The binder covered a surface of the HicA protein from Micromonosporaceae made up of an exposed β-strand, the loops at either end of it and the face of a neighbouring helix. Acidic and hydrophobic side chains lay close together there. The binder was a 126-residue nanobody that approached through CDR2, the adjoining framework and part of CDR3.

Target sequence: MEIGEAMQLIAEEAERQGFLVRQTRSSMWHFRKGNDNWLVSPKDAGDVLEVLRVLISAGLDWSLHKEG

Starting nanobody: EVQLQASGGGLVQAGGSLRLSCAASGRTSSIGNSAWFRQAPGKEREFVTAITSRGGITSYTDSVKGRFTISRDNAKNTVYLEMNSLKPEDTAVYYCATTLSGDVPYLRFTTDYAYWGQGTQVTVSS

Computed backbone of the complex, before any changes:
């Protein structure tokens, strides 16, 4: 799965769960929830996993996407 | 056993710029997530900005977005805060803080940071 496709899945799920999400021209994403925000520009799969872990720690429920 | 040295503060006129540095020393191979907090006289310490250990995620409090930029140089174990378009409201002691290496999420709460610098004073005159 390409980085852009993975980030789009994460962004759509985060929006569904109440995060505000914007994508910029430079493959940069801005996530917001309450007083927290994250500016993200992932370069590889490790960065995408870090984004997911940060969002999960902020309350994102990713369990449905882990089921086979 | 990590020591943080914050530097680069000073007196500057409104609209001016400063660059703060936070150099880490000790017997560690790297520092983790890092942040800048600030405290004005008579006020509680507040979150300014943070950057993850990989440098791929940053966070900013709304009042500094577009004016402040956090960055890091992992080869030098140093975190930077570039402050532009400074306002009198930015006057404070600025503290850098870091987690242990390997932490993934970064947080805006002071209790999540293990190591703290002594602070550097930034004063913005009108």

Residues are numbered sequentially along each chain, without an antibody numbering scheme. All structures and binding outcomes here were computed, not measured. Each step changed the working design, meaning the best one so far, and was compared with it.

## Step 1: L100V/R108G

In CDR3, Leu100 had no steady contact with the target, while Arg108 lay against the target's Asp36 and formed a salt bridge with it. Relative to the working design, L100V/R108G made the nanobody a much poorer predicted binder. The variant could not be placed confidently on the target. Loss of the charge pair was a plausible cause, though either change could also have altered the loop's shape.

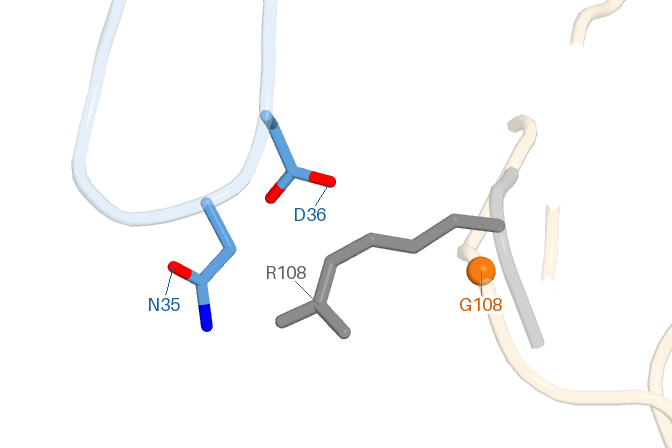
R108G laid onto the earlier pose near the target's Asn35 and Asp36, with the old side chain gray, the new residue orange and the target's residues blue. Only one of the repeated predictions is pictured each time, with dashes for its possible hydrogen bonds; the description keeps to bonds found in a majority of the models.

## Step 2: S53V/R54K

In CDR2, Ser53 only grazed the target's Glu50. Arg54 formed salt bridges with the target's Asp44 and Asp47 and rested against Gly46 and Glu50. With S53V/R54K, predicted binding got worse, and no reliable binding geometry emerged. Lysine kept the charge but may have bridged the aspartates less well than arginine's broad guanidinium group. The valine could also have been responsible.

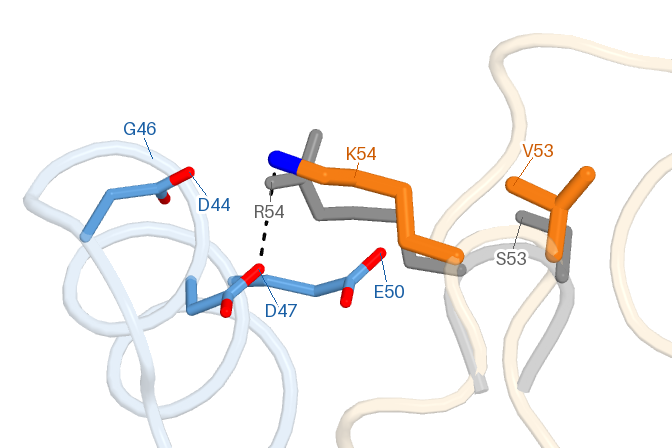
S53V/R54K beside the target's Asp44, Gly46, Asp47 and Glu50.

## Step 3: I57H

Ile57 of CDR2 sat between the target's strand and helix, touching Trp38, Val40, Glu50, Val51 and Val54. When I57H was made, computed binding went down sharply. The variant's position on the target was uncertain. A rigid, polar ring probably suited this largely hydrophobic patch poorly.

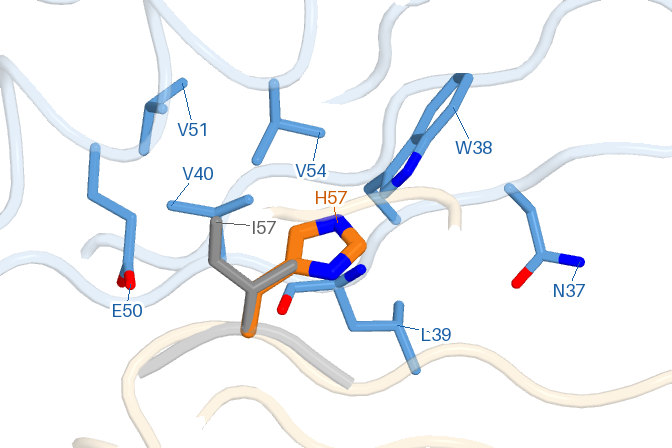
I57H laid onto the earlier pose, with the target's Trp38, Val40, Glu50, Val51 and Val54.

## Step 4: S59V/R108S

The binder's Ser59 hydrogen-bonded to the backbone of the target's Asn37, and Arg108 paired with the target's Asp36. S59V/R108S made the nanobody a far poorer predicted binder than the working design. The model found no convincing complex. Valine lacked the hydroxyl and serine lacked arginine's charge and reach, but the two effects could not be separated.

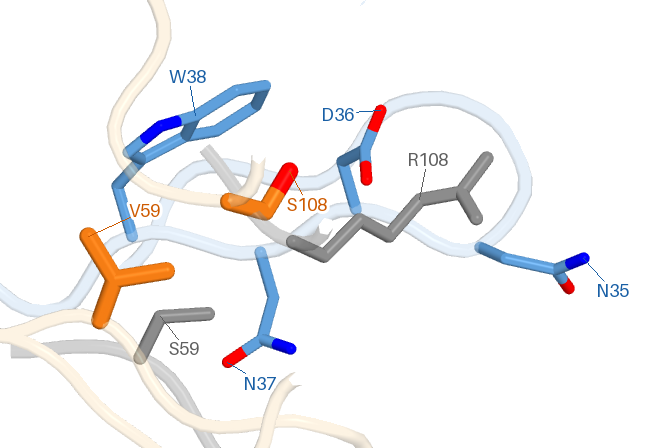
S59V/R108S near the target's Asn35, Asp36, Asn37 and Trp38.

## Step 5: V104N/R108Q

Val104 in CDR3 leaned on the target's Arg53, and Arg108 supplied the salt bridge to the target's Asp36. For V104N/R108Q, modelled binding got much worse, with no dependable placement. Glutamine can donate hydrogen bonds but cannot complement an aspartate's charge, and asparagine made a nonpolar contact polar. Either might have mattered.

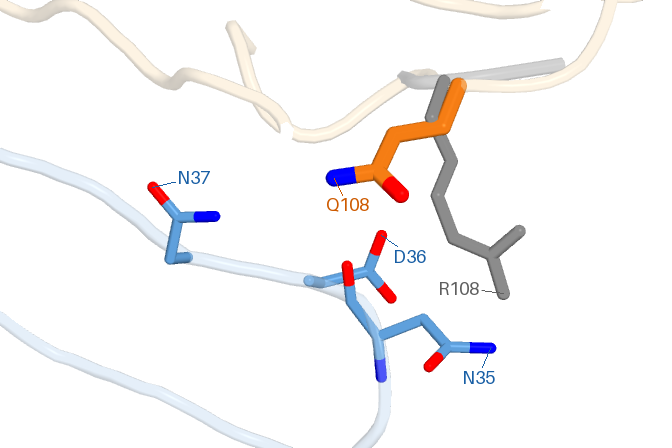
R108Q laid onto the earlier pose beside the target's Asn35, Asp36 and Asn37.

## Step 6: T58V/R108N

The binder's Thr58 hydrogen-bonded to the target's Leu39, backbone to backbone, while Arg108 reached the target's Asp36. Once T58V/R108N was made, predicted binding went down, and the binding mode was unresolved. Valine resembles threonine in shape and could in principle have kept the backbone bond. That made the lost arginine the likelier cause, although neither change was tested alone.

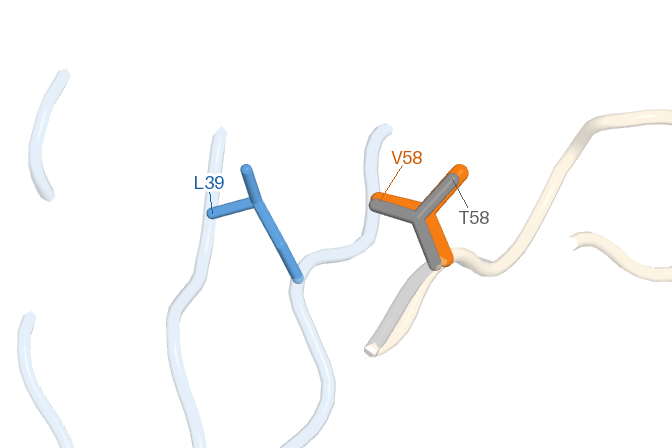
T58V beside the target's Leu39.

## Step 7: I57W

This change returned to the binder's Ile57, nestled against the target's Trp38, Val40 and the helix face. Relative to the working design, I57W gave a much poorer predicted binder. No trustworthy arrangement was found. Tryptophan is hydrophobic, so its bulk and rigid shape were the more likely problems.

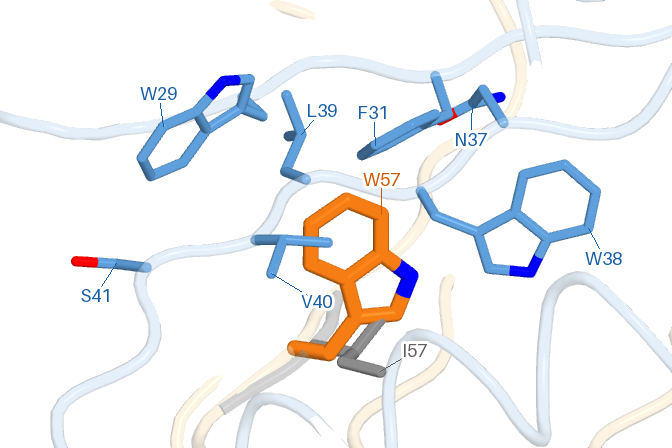
I57W laid onto the earlier pose among the target's Trp29, Phe31, Trp38, Leu39 and Val40.

## Step 8: S53G

The binder's Ser53 made only a glancing contact with the target's Glu50. With S53G, predicted binding stayed about where it was. Gly53 had no consistent target contact, suggesting that the serine side chain had contributed little. The change was not kept.

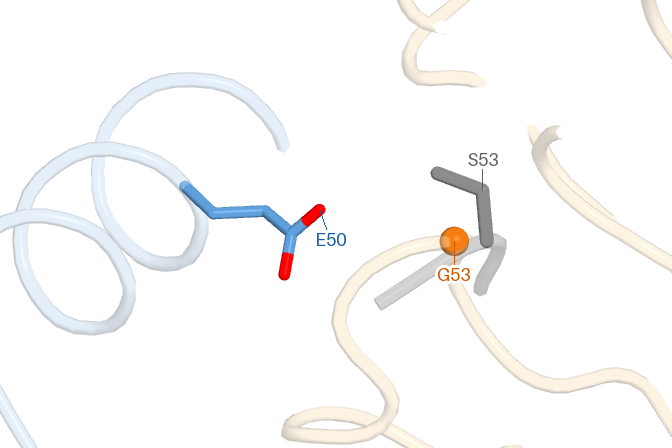
S53G near the target's Glu50.

## Step 9: Y106D/R108L

Tyr106 in CDR3 just brushed the target's Val54, and Arg108 was paired with the target's Asp36. When Y106D/R108L was made, computed binding went down steeply, leaving no well-defined complex. Together the changes removed a positive charge and added a negative one near an acidic surface, which was probably unfavourable. Losing the tyrosine ring may also have counted.

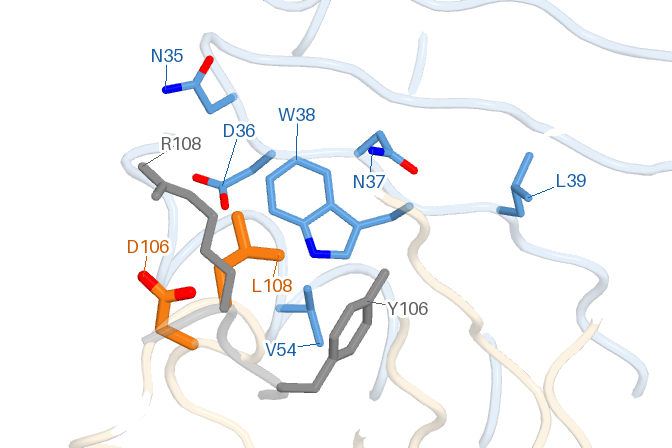
Y106D/R108L laid onto the earlier pose near the target's Asp36, Trp38 and Val54.

## Step 10: S53R/I57F

The binder's Ser53 lay at the fringe of the target's Glu50, while Ile57 filled the patch around the target's Val40 and Val51. S53R/I57F made the nanobody a far poorer predicted binder than the working design. Its placement was again unclear. The result matched those for the other rings at position 57, though the large arginine could have interfered as well.

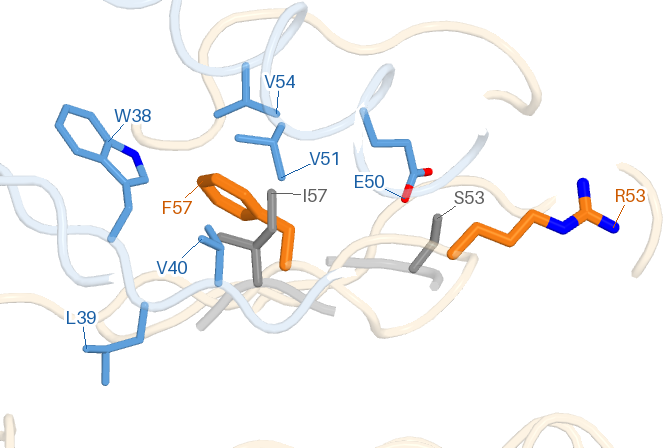
S53R/I57F with the target's Trp38, Val40, Glu50, Val51 and Val54.

## Step 11: R54E/R108G

Both of these binder arginines formed salt bridges, Arg54 with the target's Asp44 and Asp47, and Arg108 with its Asp36. For R54E/R108G, predicted binding got much worse, and the model settled on no clear orientation. In the earlier geometry, glutamate would have faced an acidic cluster and glycine would have left Asp36 without its partner. Both probably hurt.

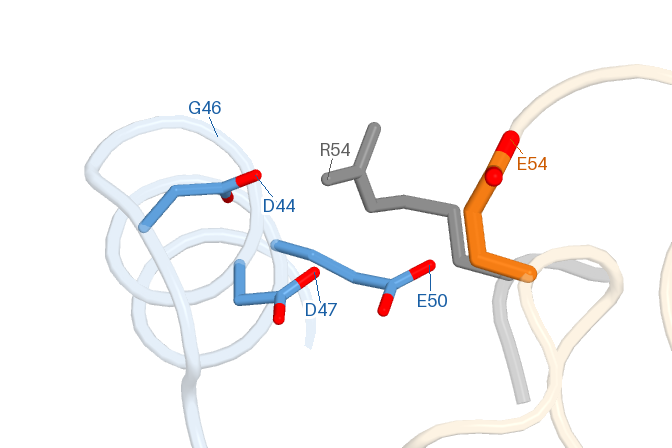
R54E laid onto the earlier pose beside the target's Asp44, Gly46, Asp47 and Glu50.

## Step 12: R54L

Here the binder's Arg54, which spanned the target's Asp44 and Asp47, was changed alone. When R54L was made, modelled binding went down sharply, and no credible complex remained. Leucine offered nonpolar bulk but nothing for the carboxylates, which suggested that arginine's charged head was important.

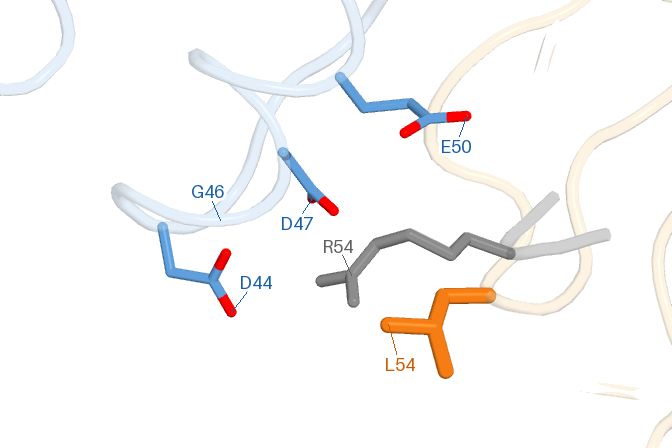
R54L among the target's Asp44, Gly46, Asp47 and Glu50.

## Step 13: I57M

The binder's Ile57 touched the target's Trp38, Val40, Glu50, Val51 and Val54. Relative to the working design, I57M gave a roughly equivalent predicted binder. Met57 kept all these contacts except Glu50. Elsewhere, the binder's Ser53 gained a hydrogen bond to Glu50, and the backbone of Pro105 gained one to the target's Ser57. A flexible, nonpolar chain apparently fitted where rings had not. The working design kept its isoleucine.

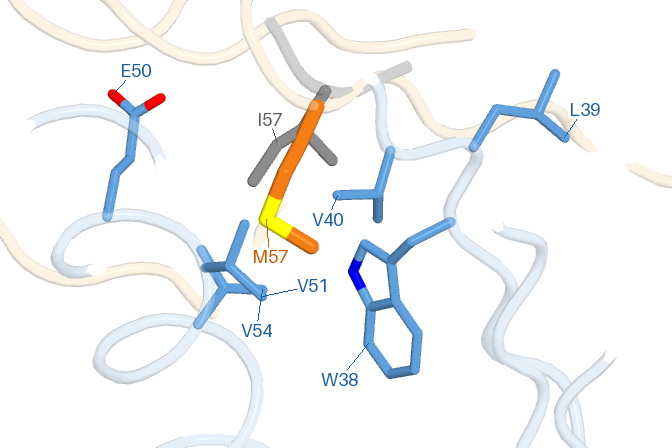
I57M against the target's Trp38, Val40, Glu50, Val51 and Val54.

## Step 14: T52W

Thr52 of CDR2 touched the target's Glu50 and hydrogen-bonded to it. With T52W, predicted binding got much better. Trp52 gave up that bond and lay against the target's Trp38 and Val54, while the binder's Tyr106 gained contacts with the target's Asp36 and Ala58. Covering hydrophobic surface with the broad indole ring probably outweighed the lost polar contact. T52W was carried into the working design.

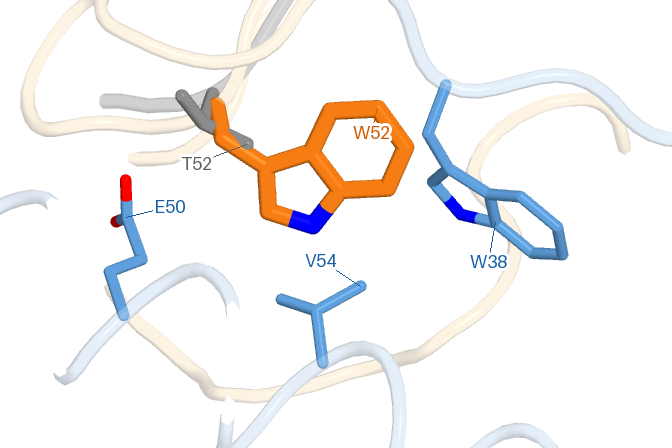
T52W with the target's Trp38, Glu50 and Val54.

## Step 15: S59A/D103S

In the updated working design, Ser59 hydrogen-bonded to the target's Asn37, including its backbone. Asp103 in CDR3 touched the target's Arg53 and formed a salt bridge with it, but also sat near the like-charged Glu50. When S59A/D103S was made, predicted binding went up.

Ala59 rested on the target's Trp38, and Ser103 had no lasting target contact. The binder's Gly55 backbone gained hydrogen bonds to the target's Ser41 backbone and to Asp47, and Tyr60 gained a backbone-to-backbone bond with the target's Asn37. The binder lost packing between Ile57 and the target's Trp38, Pro105 and the target's Ser57, and Tyr106 and the target's Asp36. Closer backbone pairing or relief of charge repulsion might explain the gain, but neither change could be credited alone. Both were carried forward.

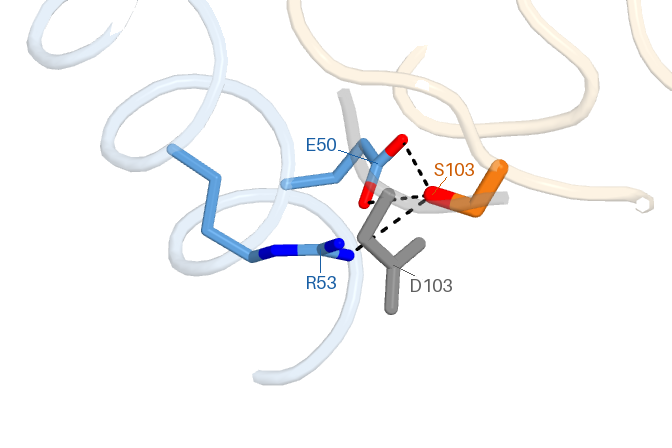
D103S near the target's Glu50 and Arg53, with the old binder laid onto the new pose.

## Step 16: R54L/G56D

The binder's Arg54 still bridged the target's Asp44 and Asp47, and Gly56 shared a backbone hydrogen bond with the target's Ser41. R54L/G56D made the nanobody a much poorer predicted binder than the working design. The variant could not be positioned with confidence. R54L alone had been damaging earlier, so the aspartate's role was unclear, though it added negative charge near an acidic patch.

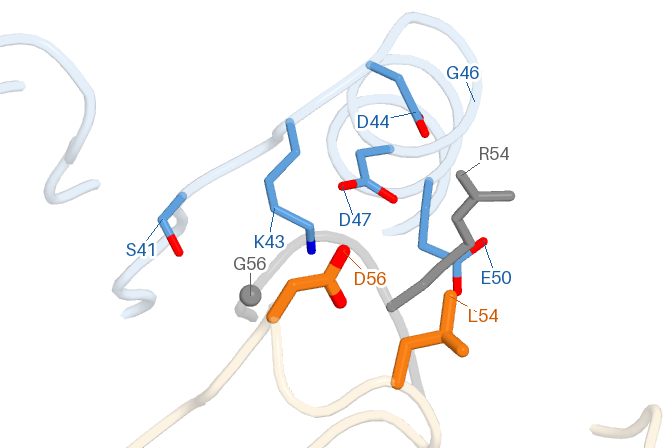
R54L/G56D laid onto the earlier pose near the target's Ser41, Asp44, Asp47 and Glu50.

## Step 17: R108V

The binder's Arg108 still formed its salt bridge with the target's Asp36. For R108V, computed binding got far worse, with no reliable model of the complex. This single change isolated position 108 and suggested that the salt bridge mattered, consistent with every earlier pair that had removed the arginine.

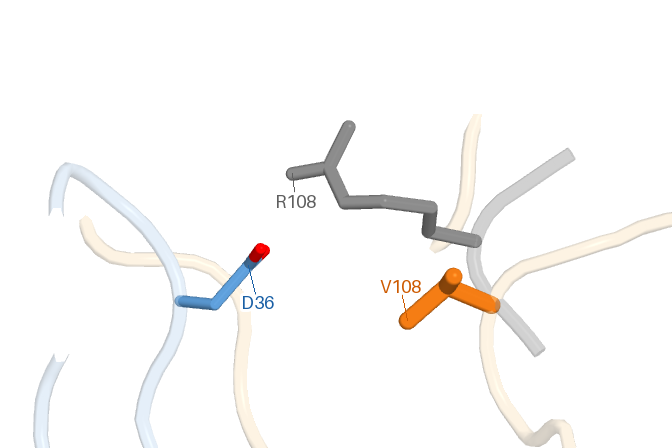
R108V beside the target's Asp36.

## What the predictions favoured

The best design carried T52W/S59A/D103S. It had a confidently modelled interface and was predicted to bind far better than the starting nanobody.

Final nanobody: EVQLQASGGGLVQAGGSLRLSCAASGRTSSIGNSAWFRQAPGKEREFVTAIWSRGGITAYTDSVKGRFTISRDNAKNTVYLEMNSLKPEDTAVYYCATTLSGSVPYLRFTTDYAYWGQGTQVTVSS

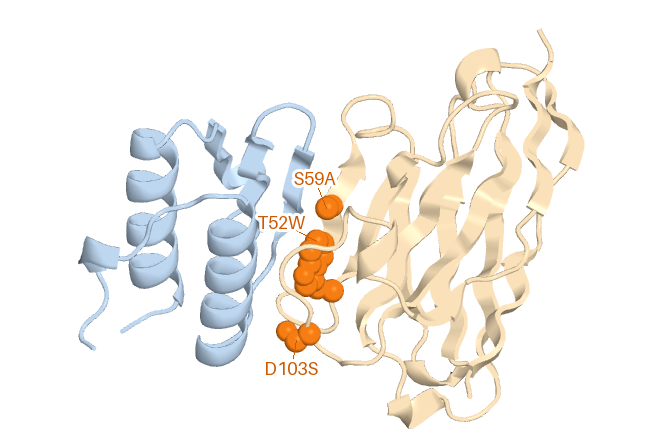
The final complex, with the target pale blue, the binder pale orange and the side chains that differ from the start as orange spheres.

The predictions favoured arginine at binder position 54, facing the target's Asp44 and Asp47, and at 108, facing its Asp36. Between these acidic sites they favoured hydrophobic cover: tryptophan at 52, which ended up on the target's Val54, and isoleucine or methionine at 57, against its Val40 and Val51.

Backbone hydrogen bonds from the binder's Gly55, Gly56, Thr58 and Tyr60 ran along the target's Ser41, Leu39 and Asn37. Alanine at 59 and serine at 103 were favoured as a pair. The binder's Asp62 formed a salt bridge with the target's Arg32, but that position was never varied.

The changes to avoid, according to the predictions, were replacing either arginine and putting a ring at 57. Added acidic side chains also fared badly, although each was tried only alongside the loss of an arginine.